The target is carcinoembryonic antigen-related cell adhesion molecule 21-like, from Phyllostomus.

Target sequence: MKHSGIYTVLVQLQGCQKMIACGQLTVYPLMRAPTLLASNTTVTENKDAVVLTCYTNSHDIQWFFKGRSLMLTERMELSRDRRNLTIYPVLREDSGDYQCKAFNPMCSAISASLALDVKFE

Starting antibody Fv, each chain numbered sequentially: VH: QVKLQQSGAEFVKAGASVKLSCKTSGYTFTSGYIHWVKQSPGQGLEWIGEIGILYDYTNYNQKFKGKATLTVDKSSSTAYMHLNSLTSEDSAVYYCTSRGEDSDSWGQGTTVTVSS VL: DIELTQSPLSLPVSLGDQASISCTSSQSLDLGNGNNSLHWYLQKPGQSPKLLIYTVSNLASGVPDRFSGSGSGTDFTLKISRVEAADLGIYFCSQTRLGRETFGGGTKLEIK

This is the structural model for those sequences.
């Protein structure tokens, strides 16, 4: 916060845009990969709920399922800050790998995959 | 605090198109999404859709697919909504809003008046 | 889509009265974990809507504690313990299941 002013800056990080500016400098922290955790990674179809939580200092989060941007179903809810994904009831098609990706204006970082295993009869 | 400044009132003929703007003051202070809401005469509210500021994401109310197109210019931090094929039913106040967990920021609204 | 029905449509009050506004959903808003994605907004005359209550009962930042929310499933209530002039306007409930928002038709709180 003390470092605002008129600067010329080149920033180049993995997953980050290069920025060259003559003007007001806004300093962003380095992006760490978010940590994605589940309330339980093995759950029972039609019985259990699961909450996936994306831990990050970033304000912007994108969710992925099986490597694609997550499409919300009628059984899914994101918290208002999008850090919590709730699935209830879980179905067998919810099994698979989940990730969250955190952003700031300069760069992004993606979490390790979290495997959800939905058991069924 | 996110501040949202919307473009001025629009007076257009039926059949025309209009592009509304919503300039944000920074990225960081609620969420990275801009929502658009229509308020019809008689005070009804309808959610139109949402757009991600920093990445390629849109989510539309099915009623407004084909009517509204949401875009963002990341370099100016400005969200846009394009409304096509205007009819009198499109006359309304249109809001942009940025939503956090326990607070919202709303633009002042843009009035669109469609004449025959 | 999930429809929200508000009652009453108009609520005339005297300052200092208690007020109660109902919102009924066409489908349950319970996510199976006790969380319900129902929110309340106030639109004062000439202003944009402002969040009052999120997730049934949580006061938004800066909202006084004379406002409260309750309910679950399909039936929800907003209460104002002592109405002040600043509380006049139109109240909307909204729901956000599946990341898709719908609003109730509004309740106008006005002086009788």
């Amino acid at each position: 916060m003390k470092h605002s002013g008129i600067y010329t800056v080149l920033v180049q990080l993995q997953g980050c845009q290069k920025m060259i500016a003559c003007g007001q400098l806004t300093v962003y922290p380095l992006m760490r990969a978010p940590t994605l955790l589940a309330s339980n990674t093995t759950v029972t179809e039609n019985k259990d709920a699961v909450v996936l939580t994306c831990y990050t200092n970033s304000h912007d989060i994108q969710w992925f399922f099986k490597g694609r941007s997550l499409m919300l179903t009628e059984r899914m809810e994101l918290s208002r800050d999008r850090r919590n994904l709730t699935i209830y009831p879980v179905l067998r098609e919810d099994s698979g790998d989940y990730q969250c990706k955190a952003f700031n204006p300069m760069c992004s970082a993606i979490s390790a995959s979290l495997a959800l295993d939905v058991k069924f009869e | 605090q996110v501040k949202l400044q919307q473009s001025g009132a629009e007076f257009v003929k039926a059949g025309a198109s209009v592009k509304l703007s919503c300039k944000t003051s920074g990225y960081t202070f609620t969420s990275g999404y801009i929502h658009w809401v229509k308020q019809s005469p008689g005070q009804g509210l309808e959610w139109i859709g949402e757009i991600g500021i920093l990445y390629d994401y849109t989510n539309y109310n099915q009623k407004f697919k084909g009517k509204a197109t949401l875009t963002v210019d990341k370099s100016s931090s400005t969200a846009y909504m394009h409304l096509n094929s205007l009819t009198s039913e499109d006359s309304a106040v249109y809001y942009c809003t940025s939503r956090g967990e326990d607070s919202d920021s709303w633009g002042q609204g843009t009035t669109v008046t469609v004449s025959s | 889509d999930i429809e929200l029905t508000q009652s009453p449509l108009s609520l005339p009050v005297s300052l200092g009265d208690q007020a109660s506004i109902s919102c009924t959903s066409s489908q349950s808003l319970d996510l199976g974990n006790g969380n319900n994605s129902l929110h309340w907004y106030l639109q004062k005359p000439g202003q944009s809507p402002k969040l009052l209550i999120y997730t049934v009962s949580n006061l938004a930042s800066g909202v006084p504690d004379r406002f409260s929310g309750s309910g679950s499933g399909t039936d929800f209530t907003l209460k104002i313990s002592r109405v002040e002039a600043a509380d006049l306007g139109i109240y909307f409930c909204s729901q956000t299941r599946l990341g898709r928002e719908t609003f109730g038709g509004g309740t106008k709180l006005e002086i009788k």

All structures and binding changes here are computed, not measured, and reflect how a predictive model judges each mutant's interface.

What does H:L54N + L:D30L do, where H: and L: mark the antibody's heavy and light chains? Predicted binding hardly moves, so the starting design remains the template, the best so far. In CDR-H2, H:Leu54 rests against the target's Asp60, Phe103, Asn104 and Pro105 (target residues carry no prefix). Asparagine trades that packing for a hydrogen bond to Asp60, perhaps an even exchange. Neither residue at L:30 makes a steady contact.

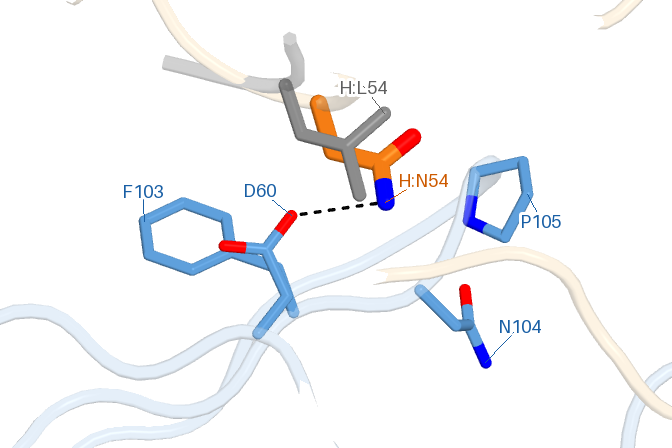
H:L54N beside Asp60, Phe103, Asn104 and Pro105, with the old side chain gray, the new one orange and the target blue. The close-ups each come from a single predicted structure, whose polar contacts are dashed; the text follows the consensus of the predictions, so the two can differ.

How does L:S37Y fare in CDR-L1? It is less likely to bind, by the model, and is dropped. L:Ser37 only grazes Glu77, and the mutant cannot be placed reliably. A tyrosine ring may be too bulky here.

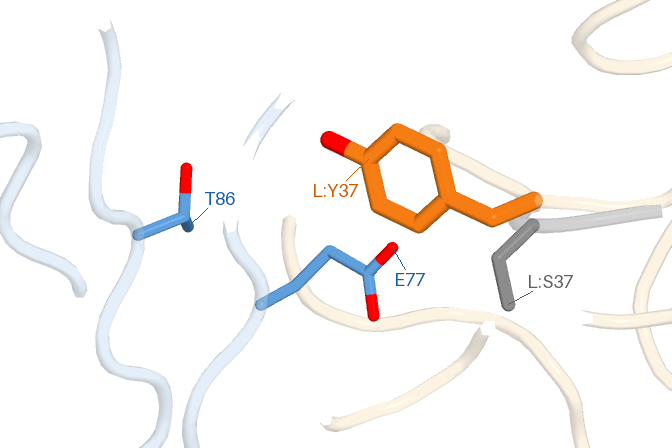
L:S37Y overlaid on the template's pose, near Glu77 and Thr86.

What about H:Y55I + L:N35R? This is a predicted gain and becomes the template. H:Ile55 gives up the tyrosine's hydrogen bond to the Ile61 backbone, but packs against Asp60 and Ile61 as well as Gln62 and Phe103. L:Asn35 had no steady partner, whereas the long, positive arginine forms a salt bridge with Glu77. Either substitution could be responsible.

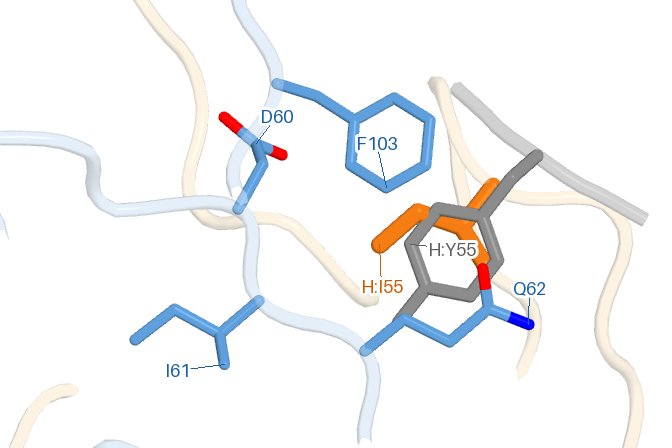
H:Y55I among Asp60, Ile61, Gln62 and Phe103.

What follows from H:L54P + H:G100L? A large predicted loss, with no dependable pose, leaves the template standing. Proline may distort the loop that holds H:Leu54 against the target. In CDR-H3, leucine may crowd the spot where the H:Gly100 backbone hydrogen-bonds to Arg80. The two effects cannot be separated.

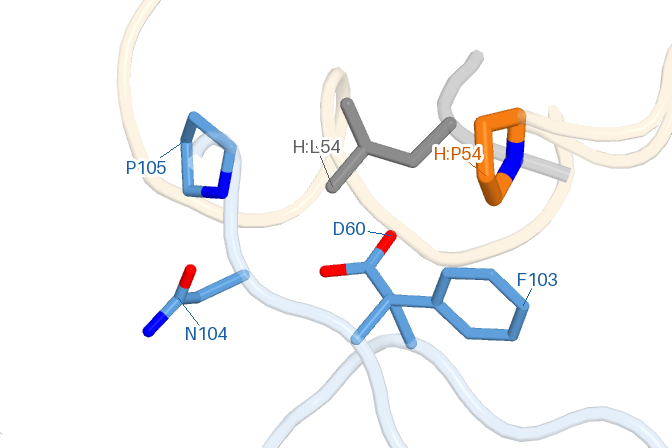
H:L54P overlaid on the template's pose, with Asp60, Phe103, Asn104 and Pro105.

And H:G100V by itself? The model finds it less likely to bind, so glycine stays. Valine loses the backbone bond and just brushes Arg80. H:Asp104 gains a salt bridge to Arg80, but H:Leu54 slips from Asp60 and Asn104, and L:Arg97 loses its bond to the Glu74 backbone. A side chain here seems to unsettle the wider fit.

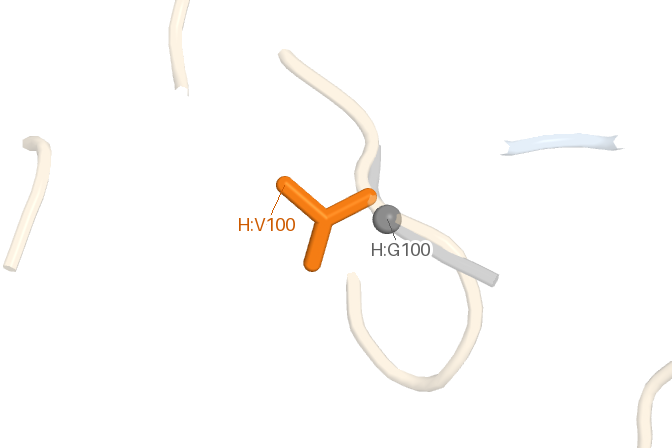
H:G100V, with no target residue near enough to draw.

Does L:L31I + L:Y54N shift the prediction? Not appreciably, and the template holds. Isoleucine lies against Glu77 and Thr86 as leucine did, and asparagine at framework position L:54 still touches Arg80. H:Asp104 gains a salt bridge to Arg80 while H:Glu101 loses a backbone bond to it, which may balance out.

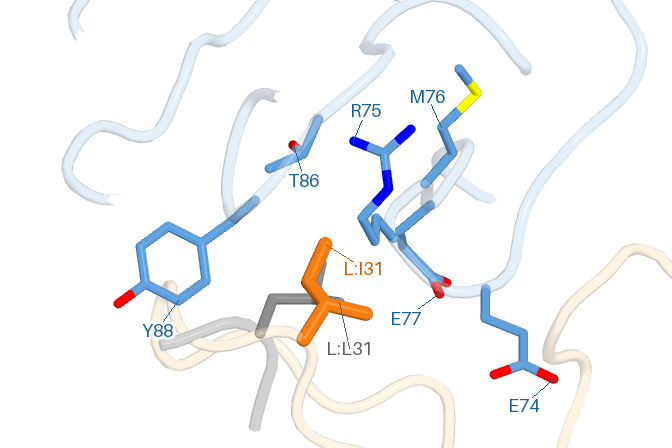
L:L31I with Glu74, Arg75, Met76, Glu77, Thr86 and Tyr88.

What happens with H:R99S in CDR-H3? The result is a predicted loss, so arginine stays. H:Arg99 packs against Arg80 despite their like charges. Serine removes that repulsion and hydrogen-bonds to Arg80, while H:Phe29 and H:Gly32 gain backbone bonds to His59. These contacts do not explain the loss, though the long side chain's packing may matter more than its charge.

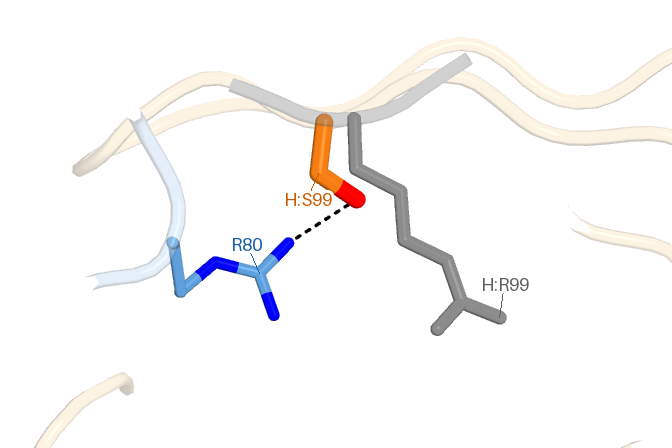
H:R99S beside Arg80.

Where does H:R99G + L:Y54L lead? The mutant is far less likely to bind, by the model, and is discarded. Both original side chains lean on Arg80, and without them no trustworthy pose emerges. Glycine removes the packing at H:99 and may loosen the loop, but the leucine could contribute too.

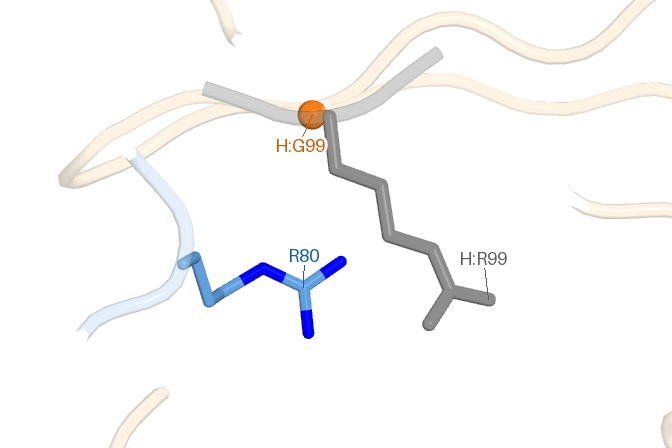
H:R99G beside Arg80.

What is the effect of H:E50Y in CDR-H2? It brings a large predicted loss and is set aside. H:Glu50 forms a salt bridge with Arg82, which a bulky, neutral tyrosine cannot replace. The model finds no convincing pose, suggesting that this charge pair anchors the complex.

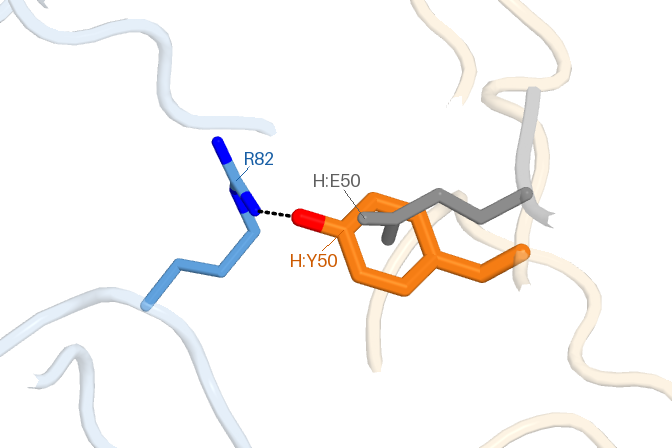
H:E50Y beside Arg82.

How does H:F29S + L:G99L compare? It is much more likely to bind, by the model, and takes over as the template. In CDR-H1, serine gives up phenylalanine's packing on Tyr28, Asn104 and Pro105 and only skims His59, while H:Gly32 gains a backbone bond to His59. In CDR-L3, glycine scarcely reached Leu72, but leucine packs against both Leu72 and Arg82. L:Leu31 also picks up Arg75 and Tyr88. The added hydrophobic contact plausibly helps, although neither substitution is tested alone.

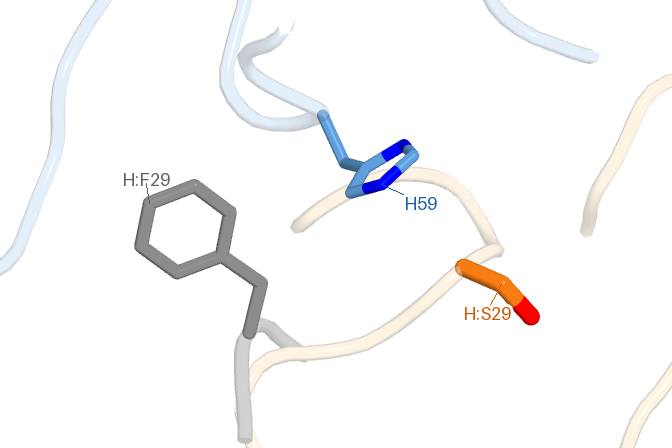
H:F29S near His59, with the old binder overlaid on the new pose.

What does H:I53R do in CDR-H2? The model predicts a gain, and this mutant is now the template. Isoleucine had no lasting target contact, whereas arginine lies along Asp60 and forms a salt bridge with it. As the only substitution it earns the credit, probably by supplying both reach and opposite charge.

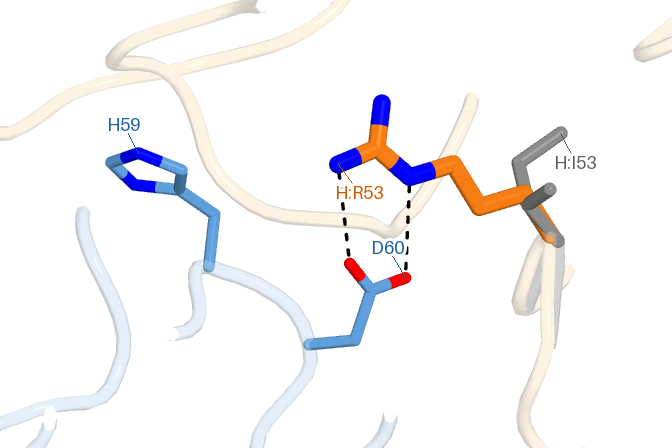
H:I53R with His59 and Asp60.

What if H:S29F + L:R35N restores two starting residues? Predicted binding is about level, and the template is retained. H:Phe29 hydrogen-bonds to His59 through its backbone. L:Asn35 loses the bridge to Glu77 and merely grazes Thr86, but L:Arg97 pairs with Glu77 instead, possibly compensating. This hints that L:Leu99 matters more than H:Ser29 to their joint gain.

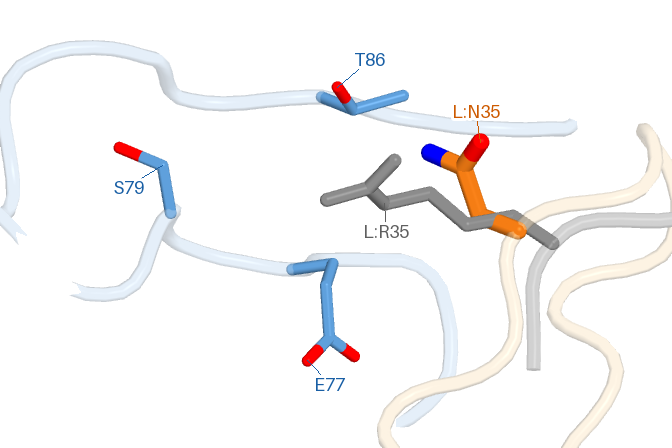
L:R35N near Glu77, Ser79 and Thr86.

How is H:G32D + H:E50H received? Predicted binding falls sharply, and the pair is rejected. H:Asp32 swaps glycine's backbone bond with His59 for one with Asp60, bringing negative charges together. H:His50 hardly reaches Arg82, so that salt bridge is gone. H:Tyr33 loses its bond to the Ile61 backbone, and H:Arg53 and H:Ile55 stop packing on Asp60. New light-chain contacts with Glu77 and Leu78 apparently cannot make up for this, and either substitution may be to blame.

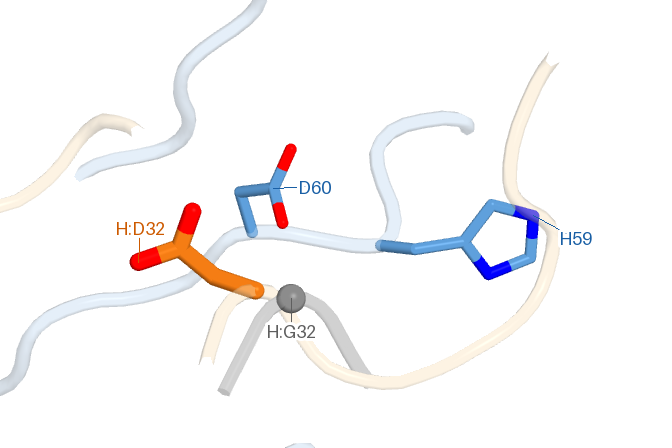
H:G32D with His59 and Asp60.

What comes of H:E50K + H:R53K? This mutant is far less likely to bind, by the model, so the template stays. No reliable pose is found. Lysine at H:53 could in principle still pair with Asp60, but at H:50 it puts a positive charge where glutamate met Arg82. That reversal is the likelier cause, though it is not isolated.

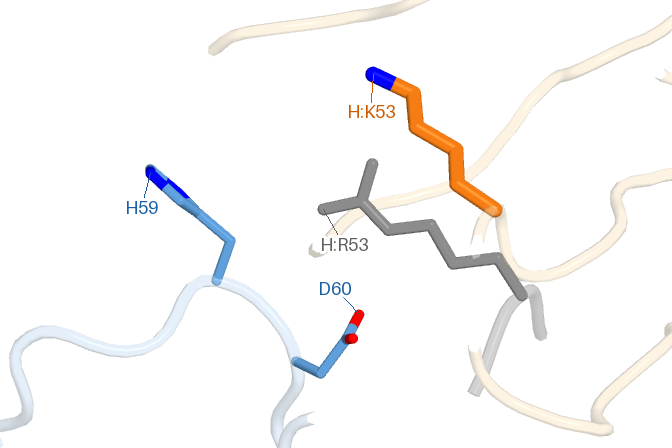
H:R53K with His59 and Asp60.

Does L:Y54F make a difference? The prediction is essentially unchanged, and tyrosine is kept. Phenylalanine rests on Arg80 just as tyrosine does, so the hydroxyl appears dispensable.

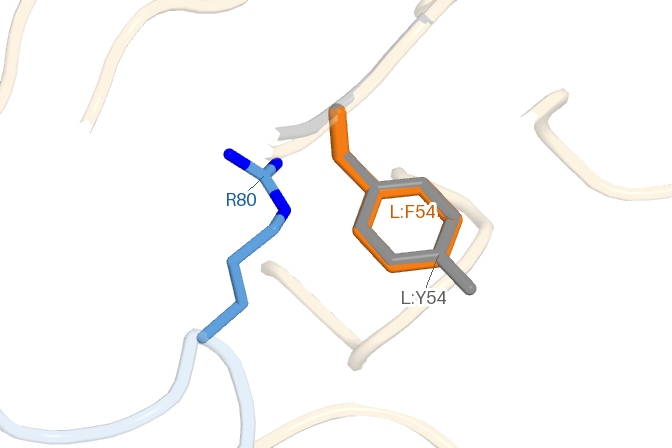
L:Y54F beside Arg80.

The best design overall carries H:F29S + H:I53R + H:Y55I + L:N35R + L:G99L, with a confidently modelled interface and a large predicted gain over the start.

Final sequences: VH: QVKLQQSGAEFVKAGASVKLSCKTSGYTSTSGYIHWVKQSPGQGLEWIGEIGRLIDYTNYNQKFKGKATLTVDKSSSTAYMHLNSLTSEDSAVYYCTSRGEDSDSWGQGTTVTVSS VL: DIELTQSPLSLPVSLGDQASISCTSSQSLDLGNGRNSLHWYLQKPGQSPKLLIYTVSNLASGVPDRFSGSGSGTDFTLKISRVEAADLGIYFCSQTRLLRETFGGGTKLEIK

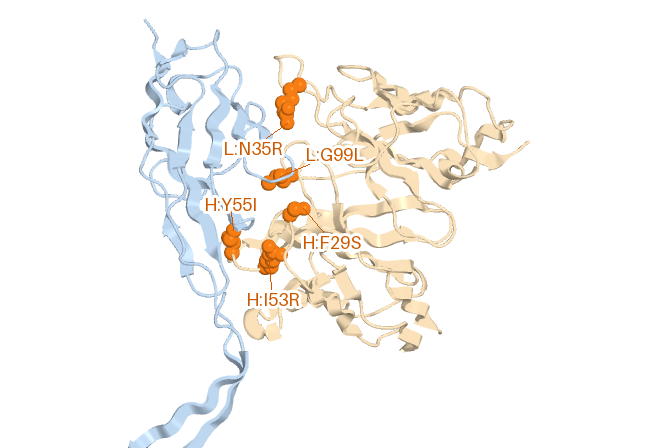
The final complex, with the target pale blue, the binder pale orange and side chains that differ from the start as orange spheres.

So what does this target want from a binder? The predictions favor opposite charges at Arg82 and Asp60, supplied by H:Glu50 and H:Arg53. Glu77 also takes an arginine, though L:Arg35 may not be the only way to provide one. Around Arg80, they favor a long arginine at H:99 and glycine at H:100, supported by H:Glu101 and H:Asp104, while L:54 tolerates some variation.

Hydrophobic side chains complete the modelled fit, with H:Leu54 and H:Ile55 against Phe103 and L:Leu99 against Leu72 and Arg82. The last two arrive in paired substitutions, so their individual worth is uncertain. The predictions argue against replacing H:Glu50, shortening H:Arg99 or adding bulk at H:100 or L:37, and more tentatively against proline at H:54 or an acidic side chain at H:32, next to Asp60.